The target was a PemK-like, MazF-like toxin of a type II toxin-antitoxin system from Alkalibacterium.

Target sequence: MHGSKMMNKTISPNDVVGLYVSYLDGTGGKRRPVLILKTYKEELSFFRLTSQYESKSSKIRKQYYPIKHWKEAGLKKPSWIDVGSVLKVNRTHLDSVTKIGALDTDDIDGLAQFIKKIDYHK

Starting nanobody, numbered sequentially: QVQLVESGGGLVQAGGSLRLSCAASRSVTIIILVGWYRQAPGKQRELVADIEINGNIDYADSVKGRFTIARDNAKNTAYLQMNSLKPEDTAVYYCNALQFSGIITELWGQGTQVTVSS

Modelled complex:
């Protein structure tokens, strides 16, 4: 229905935010934590976060950065950043966008080194 | 500090081609996403194409099949090959990049004019 819009002060690169989308049948919704990479008008570009590391194939897990300081970033459980692709969403298609926290500099540096070492061709 | 240096714009006849380049002024930590936006007079800036460090590419529908984006990660340079140009492609083209350097930082180029005459 309506995307939720955080007023001017809220979404910046490095923010960890929750994206919420109601199910089409109205029975609830899905909330997904993401790392904001950039914003442009109503478009958010991001990496997904997940706590579901163990259930993924070994190939998929190679693209998951383990967040070192996930508590300080505002996350409730050990979490990974899926760097497999930059995802985009128009925030007008979301019910809400809620700031959870931000990665600290150790994790931003760790993420950068992790991305640099990934062999995206395999 | 780090700047994006753009080149390749100009005046071209409809049906012609241009190749834009965007280079980081220094070898820096990492550029995870680089691409072009464009802005025609009286219009809002729109994404044209971008390419991730992993090779994933996104094109605007209006340029698919005509424009090709590529990057050379060793040189921190991106290229936009623009073929079959139309007058509606006339705009200022801005390079945009996401850099990791202790924080995620967005960089913009100064823009280069592309004019397509009929």

Every structure and outcome described here was computed, and binding was never measured.

The first design carried p.Glu106Arg in the nanobody's CDR3, a swap expected to hurt badly. Glu106 had only grazed the target's Lys38, and with arginine the nanobody could not be placed with confidence. Reversing a negative charge beside a lysine probably introduced repulsion. The starting sequence remained the working design.

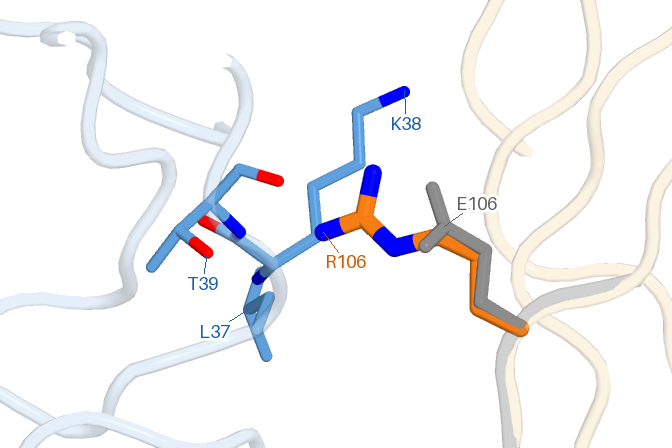
The swap p.Glu106Arg overlaid on the earlier pose, with the old side chain gray, the new one orange and target Leu37, Lys38 and Thr39 blue. Each close-up shows one of several predicted models, with close polar atoms joined by dashes; some don't hold up in repeat predictions, and the text doesn't count them.

Also in CDR3, p.Phe100Trp was expected to hurt severely. Phe100 had rested against Leu111, Ala112 and Ile115 on a target helix, whereas the tryptophan design had no reliable docking position. The larger double ring may not have fitted that hydrophobic surface.

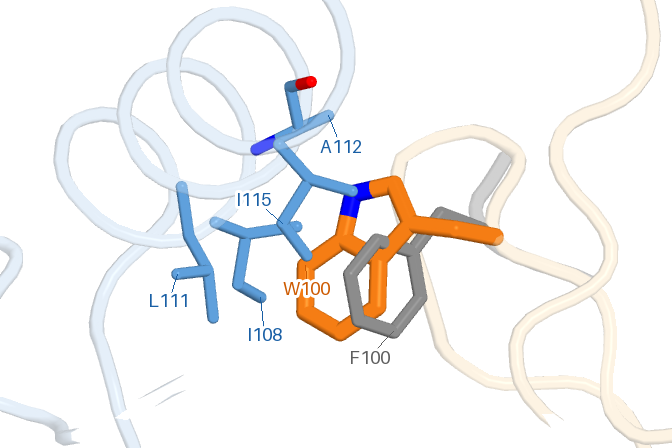
The swap p.Phe100Trp beside target Ile108, Leu111, Ala112 and Ile115.

At the same position, p.Phe100Tyr was expected to do great harm. The modelled complex was again uncertain. Tyrosine adds only a hydroxyl, which might have lacked room or a hydrogen-bond partner among the nonpolar target residues around Phe100. Phenylalanine stayed.

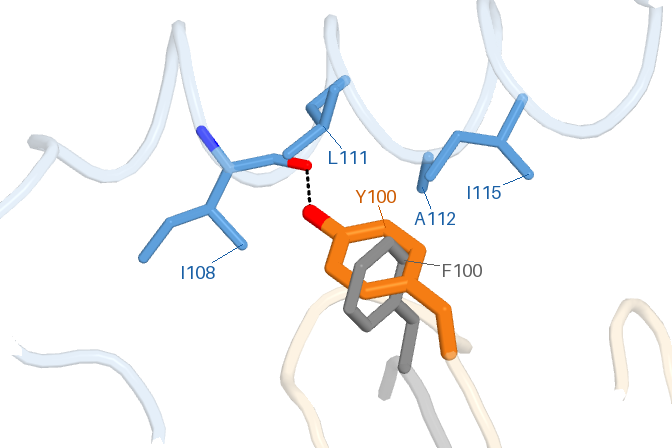
The swap p.Phe100Tyr beside target Ile108, Leu111, Ala112 and Ile115.

The next design, with p.Leu98Phe in CDR3, was expected to hurt substantially. Leu98 had lain against target Leu37 and Lys38, and no trustworthy arrangement emerged with phenylalanine. A rigid ring was perhaps too bulky for a space that suited a branched aliphatic chain.

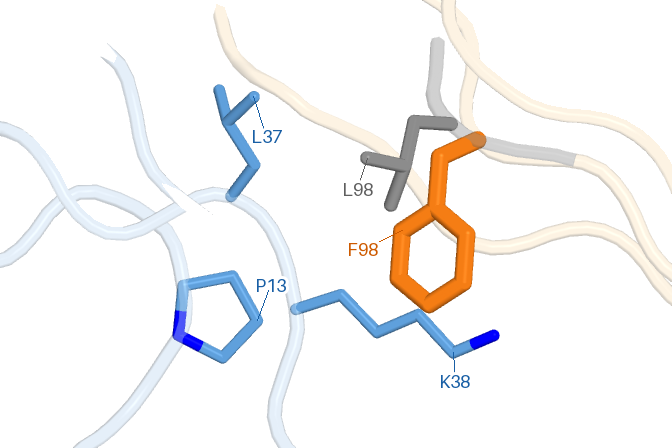
The swap p.Leu98Phe near target Pro13, Leu37 and Lys38.

Further along CDR3, p.Ile104Arg was expected to hurt. Ile104 had touched target Pro13, Asn14 and Ile108, with a backbone hydrogen bond to Asn14. The arginine design's placement was too doubtful to read, though a long, charged side chain plausibly suited this largely nonpolar patch poorly.

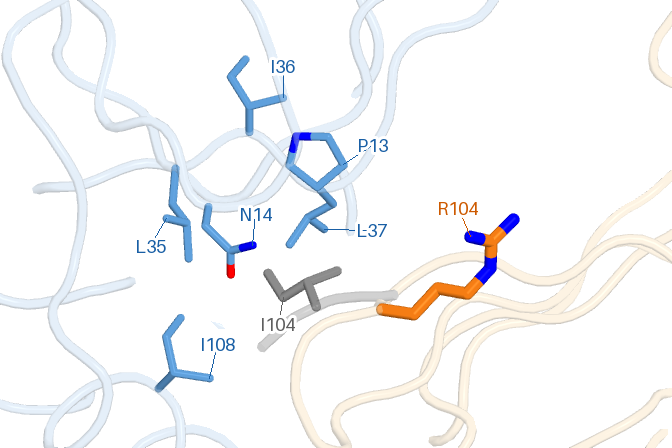
The swap p.Ile104Arg overlaid on the earlier pose, near target Pro13, Asn14, Leu37 and Ile108.

In CDR2, p.Asn54Glu was expected to hurt a great deal. Asn54 had hydrogen-bonded to the backbone of target Gly84 and leaned on target Tyr120, while glutamate left the binding geometry unresolved. The side chain of asparagine can donate a hydrogen bond and a carboxylate cannot, which may have mattered beside the target's backbone carbonyls.

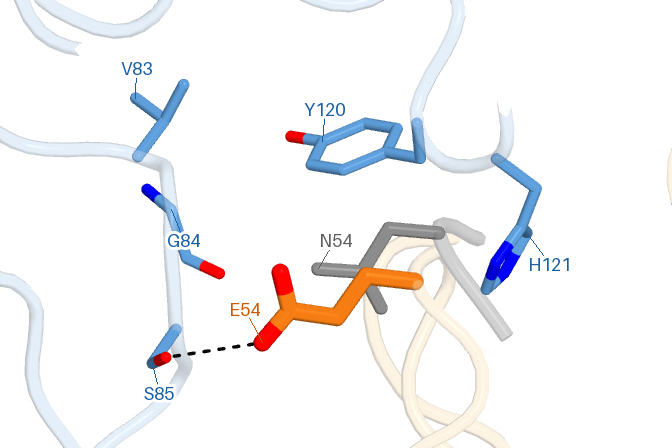
The swap p.Asn54Glu near target Val83, Gly84, Ser85 and Tyr120.

The neighbouring swap, p.Ile53Phe, was expected to help, and it entered the working design. Where Ile53 had contacted target Tyr120, Phe53 settled against target Val83, Ile115 and Ile118 and made a backbone hydrogen bond to Lys122. The nanobody's Asn56 also gained a hydrogen bond to target Ser85, while its Ile32 lost contact with target Ile115. The ring appeared to fill a hydrophobic patch that isoleucine had not reached.

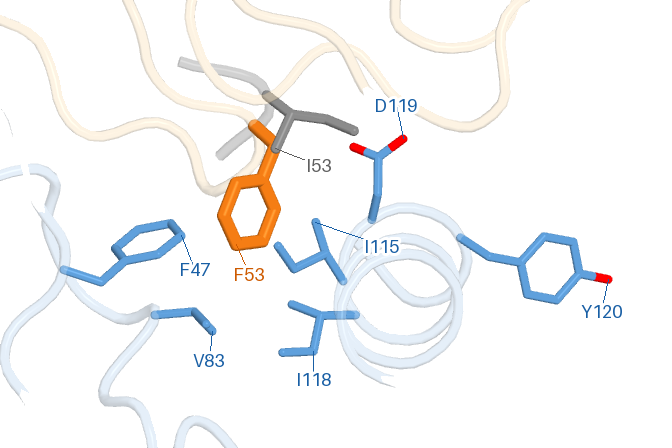
The swap p.Ile53Phe among target Phe47, Val83, Ile115, Ile118 and Tyr120.

On that background, p.Glu52Val in CDR2 was expected to make little difference and was not kept. Glu52 had touched target Ser85 and Val86 and hydrogen-bonded to the Val86 backbone; valine retained only the packing against Val86. The nanobody's Ile32, Phe53 and Asn56 also lost their respective contacts with target Phe47, Ile118 and Gly84. These losses did not explain the unchanged outcome.

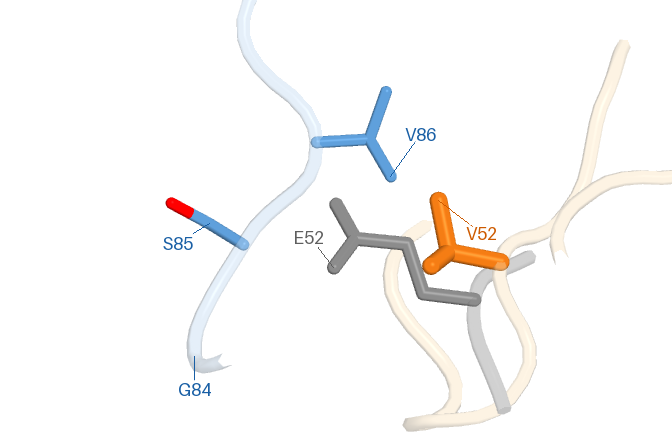
The swap p.Glu52Val beside target Gly84, Ser85 and Val86.

Another CDR2 swap, p.Asn56Tyr, was expected to hurt heavily. Asn56 had formed hydrogen bonds with target Ser85 and the Gly84 backbone. Tyrosine found no lasting contact, and the nanobody's Phe53 parted from target Ile118. The short amide seemed to meet this loop at a distance that a large ring could not match.

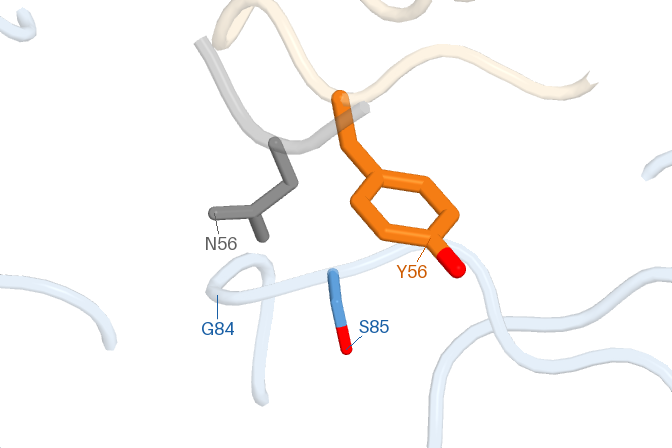
The swap p.Asn56Tyr beside target Gly84 and Ser85.

The design with p.Glu52Asp was expected to help and became the working design. Like glutamate, Asp52 lay against target Val86 and hydrogen-bonded to its backbone, although it no longer touched Ser85. New contacts appeared between nanobody Ile30 and target Ala112, and between nanobody Phe53 and target Phe47. Keeping the charge on a chain one carbon shorter may have let the loops sit closer.

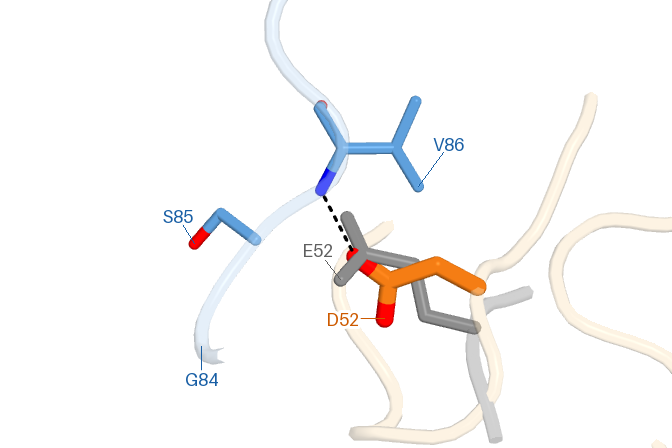
The swap p.Glu52Asp beside target Gly84, Ser85 and Val86.

Back in CDR3, p.Ile104Leu was expected neither to help nor to hurt. In the working design, Ile104 had touched target Asn14 and Leu37, with a backbone hydrogen bond to Asn14; leucine touched Pro13 and Leu37 instead. Nanobody Ile32 gained contact with target Leu37, while nanobody Leu98 lost it with target Lys38. The site seemed to tolerate another aliphatic residue of equal size, but isoleucine stayed.

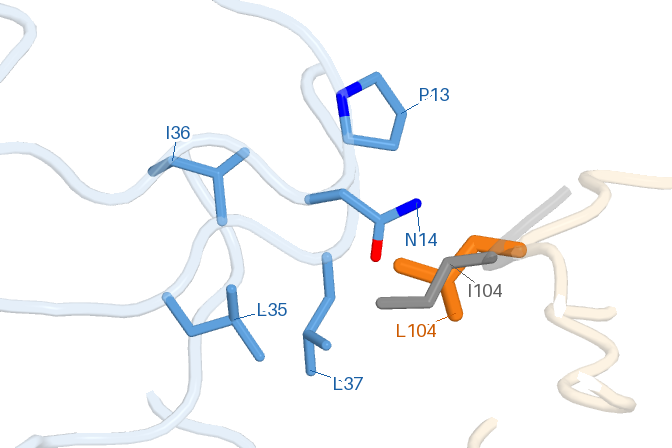
The swap p.Ile104Leu near target Pro13, Asn14 and Leu37.

For p.Leu33Gly in CDR1, no real change was expected. Glycine gave up leucine's contact with target Val86. The nanobody's Asp52 and Asn56 lost hydrogen bonds to the target backbone, and its Gln44 stopped packing against target Lys41. In return, nanobody Arg71 formed a salt bridge with target Asp119, Gly102 made a backbone hydrogen bond to target Asp109, and Ile32 reached target Ile115. Gains and losses may have cancelled, and the swap was set aside.

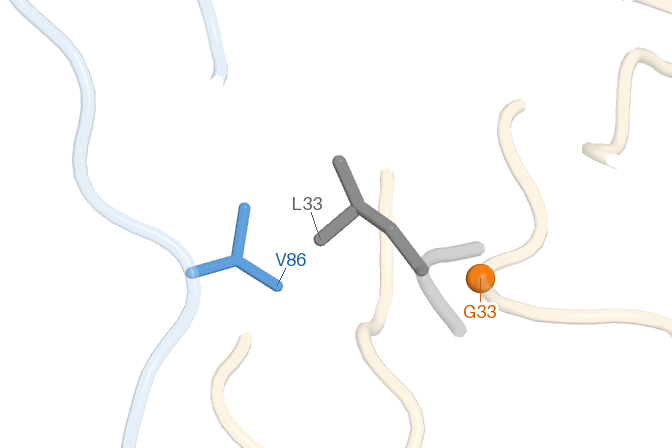
The swap p.Leu33Gly beside target Val86.

The CDR3 swap p.Phe100Lys was expected to hurt. Phe100 had by then been lying against target Ile108, Leu111 and Ala112; lysine kept only Ala112 and formed a salt bridge with target Asp109. Nearby contacts shifted both ways, with nanobody Ile104, for example, reaching target Ile108 but losing its backbone hydrogen bond to Asn14. The new charge pair apparently could not replace the ring's fit against the helix.

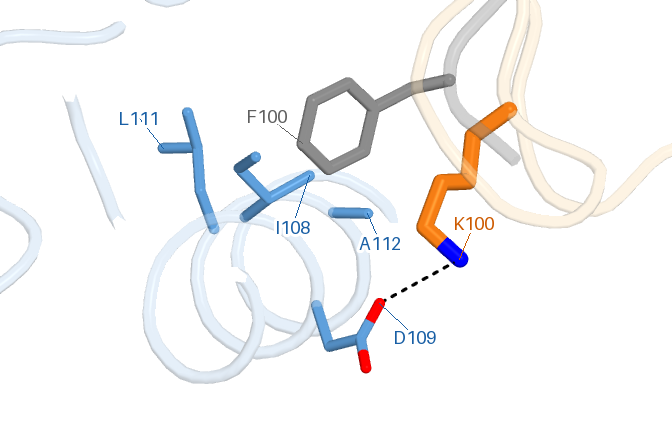
The swap p.Phe100Lys beside target Ile108, Asp109, Leu111 and Ala112.

In CDR2, p.Asp52Gly was expected to hurt sharply. Glycine kept neither aspartate's packing nor its hydrogen bond with target Val86. The nanobody's Asn54 and Asn56 lost hydrogen bonds to the backbone of target Val83 and Gly84, respectively, and its Asp58 came close to the like-charged target Glu43. Since valine had been tolerated here, the damage probably came from removing a side chain that supported the loop, more than from losing its hydrogen bond.

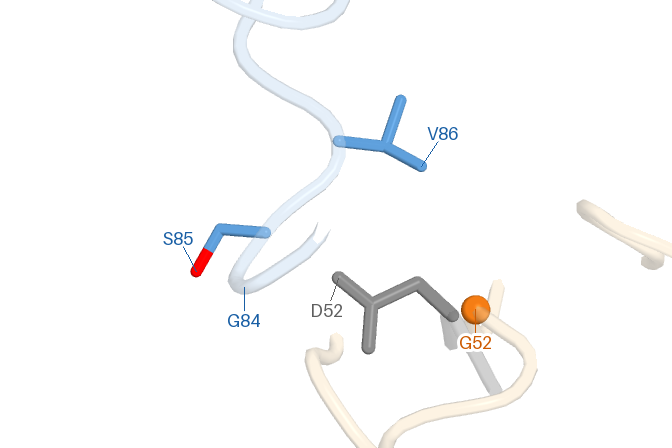
The swap p.Asp52Gly beside target Gly84, Ser85 and Val86.

At the base of CDR3, p.Asn96Gly was expected to hurt. Asn96 had hydrogen-bonded to target Lys38, whereas glycine made no persistent contact, and the nanobody's framework Tyr37 lost its packing against target Tyr40. The amide likely helped organize the interface around that lysine.

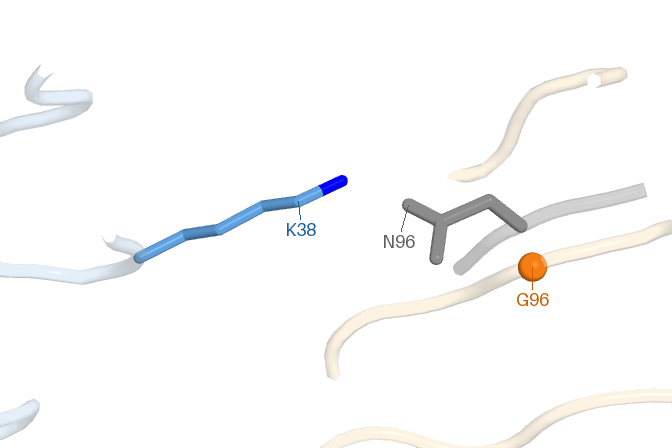
The swap p.Asn96Gly beside target Lys38.

From p.Phe53Thr in CDR2, harm was expected. Phe53 had nestled among target Phe47, Val83, Ile115 and Ile118, with a backbone hydrogen bond to Lys122. Threonine merely brushed target Asp119 and Lys122, and nanobody Asp58 again approached target Glu43. A small polar residue presumably left the hydrophobic patch unfilled.

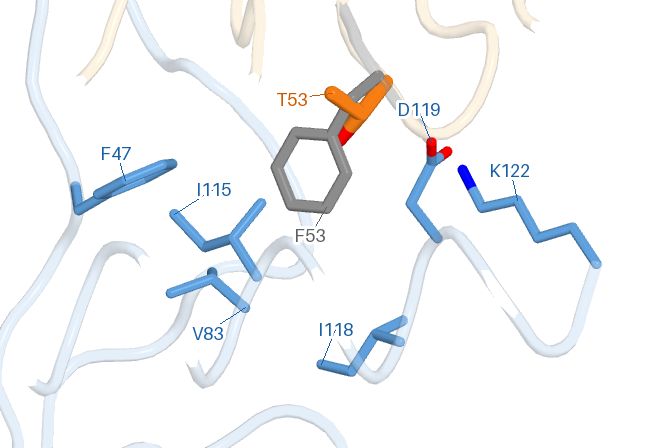
The swap p.Phe53Thr among target Phe47, Val83, Ile115, Ile118, Asp119 and Lys122.

The design carrying p.Leu98Tyr in CDR3 was expected to hurt greatly. Tyrosine touched target Leu37 and Lys38 as leucine had, but nanobody Glu106 lost the salt bridge it had by then formed with Lys38, and framework Gln44 lost its packing against target Lys41. Together with the phenylalanine result, this suggested that an aromatic ring crowded the surroundings of Lys38.

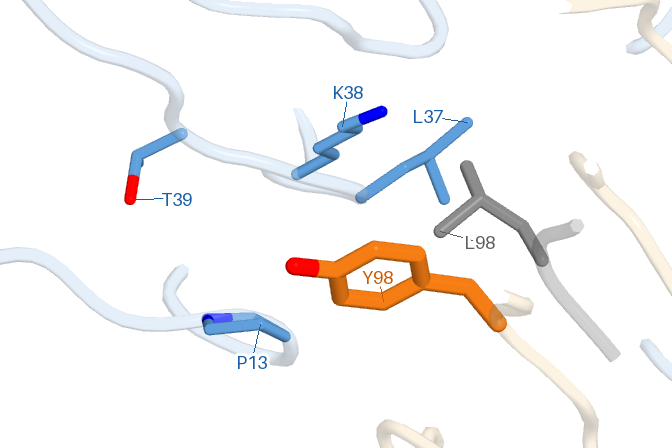
The swap p.Leu98Tyr near target Pro13, Leu37, Lys38 and Thr39.

Elsewhere in CDR3, p.Ile103Gly was expected to help, and it joined the working design. Isoleucine and glycine alike only skimmed target Asn14 and Ile108, so the contacts did not explain the gain. Glycine may have eased the loop's conformation.

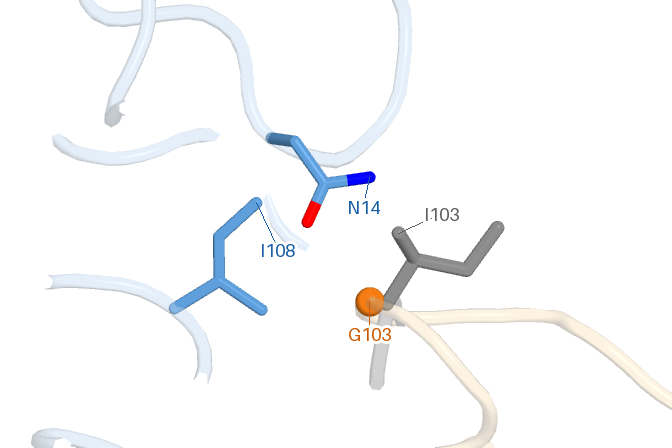
The swap p.Ile103Gly near target Asn14 and Ile108.

In CDR1, p.Ile31Leu was expected to be neutral and was not adopted. Neither residue held a stable contact with the target. Nanobody Asn73 gained packing and a hydrogen bond with target Asp119, while nanobody Ile30 lost touch with target Ala112. A conservative swap outside the contact surface apparently mattered little.

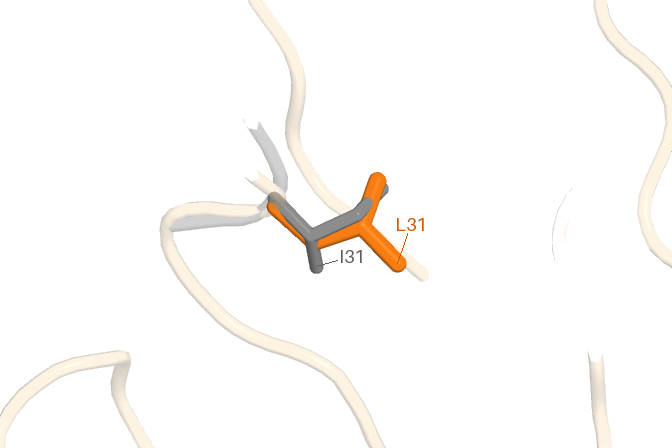
The swap p.Ile31Leu, with no target residue close enough to be drawn.

The best design overall combined p.Glu52Asp, p.Ile53Phe and p.Ile103Gly. Together these swaps were expected to help greatly relative to the starting nanobody, and the interface was predicted with confidence.

Final sequence: QVQLVESGGGLVQAGGSLRLSCAASRSVTIIILVGWYRQAPGKQRELVADIDFNGNIDYADSVKGRFTIARDNAKNTAYLQMNSLKPEDTAVYYCNALQFSGGITELWGQGTQVTVSS

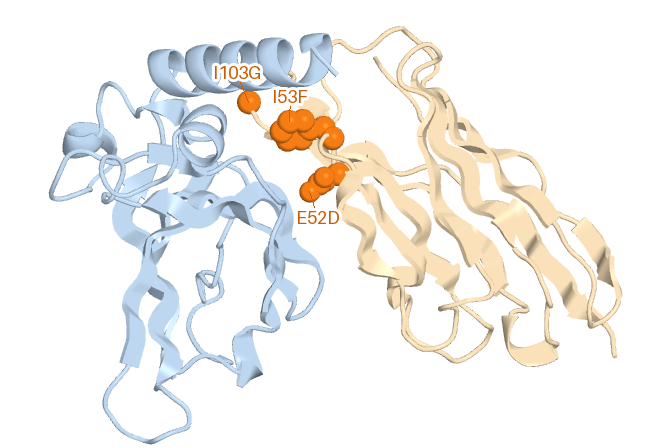
The whole final complex, with the target pale blue, the nanobody pale orange and the side chains changed from the start as orange spheres.

The predictions favored a binder that met the target's hydrophobic surfaces with closely fitted side chains. That meant phenylalanine at nanobody position 53, against target Val83, Ile115 and Ile118, and at 100, against target Leu111, Ala112 and Ile115. Near target Leu37, they favored leucine at 98 and either isoleucine or leucine at 104.

Along the target's Val83 to Val86 stretch, short polar side chains fared best: Asp52, Asn54 and Asn56. Target Lys38 was held by the nanobody's Tyr37, Asn96 and Glu106, and glycine was preferred to isoleucine at 103. The salt bridges from nanobody Asp50 and Asp58 to target Lys88, and the framework contacts with target Tyr40 and Lys41, also belonged to the modelled interface, but those nanobody residues were never varied.

The predictions disfavored aromatic rings at 56 and 98, larger rings or lysine at 100, arginine at 104 or 106, glutamate at 54, a small polar residue at 53, and loss of the side chain at 52 or 96.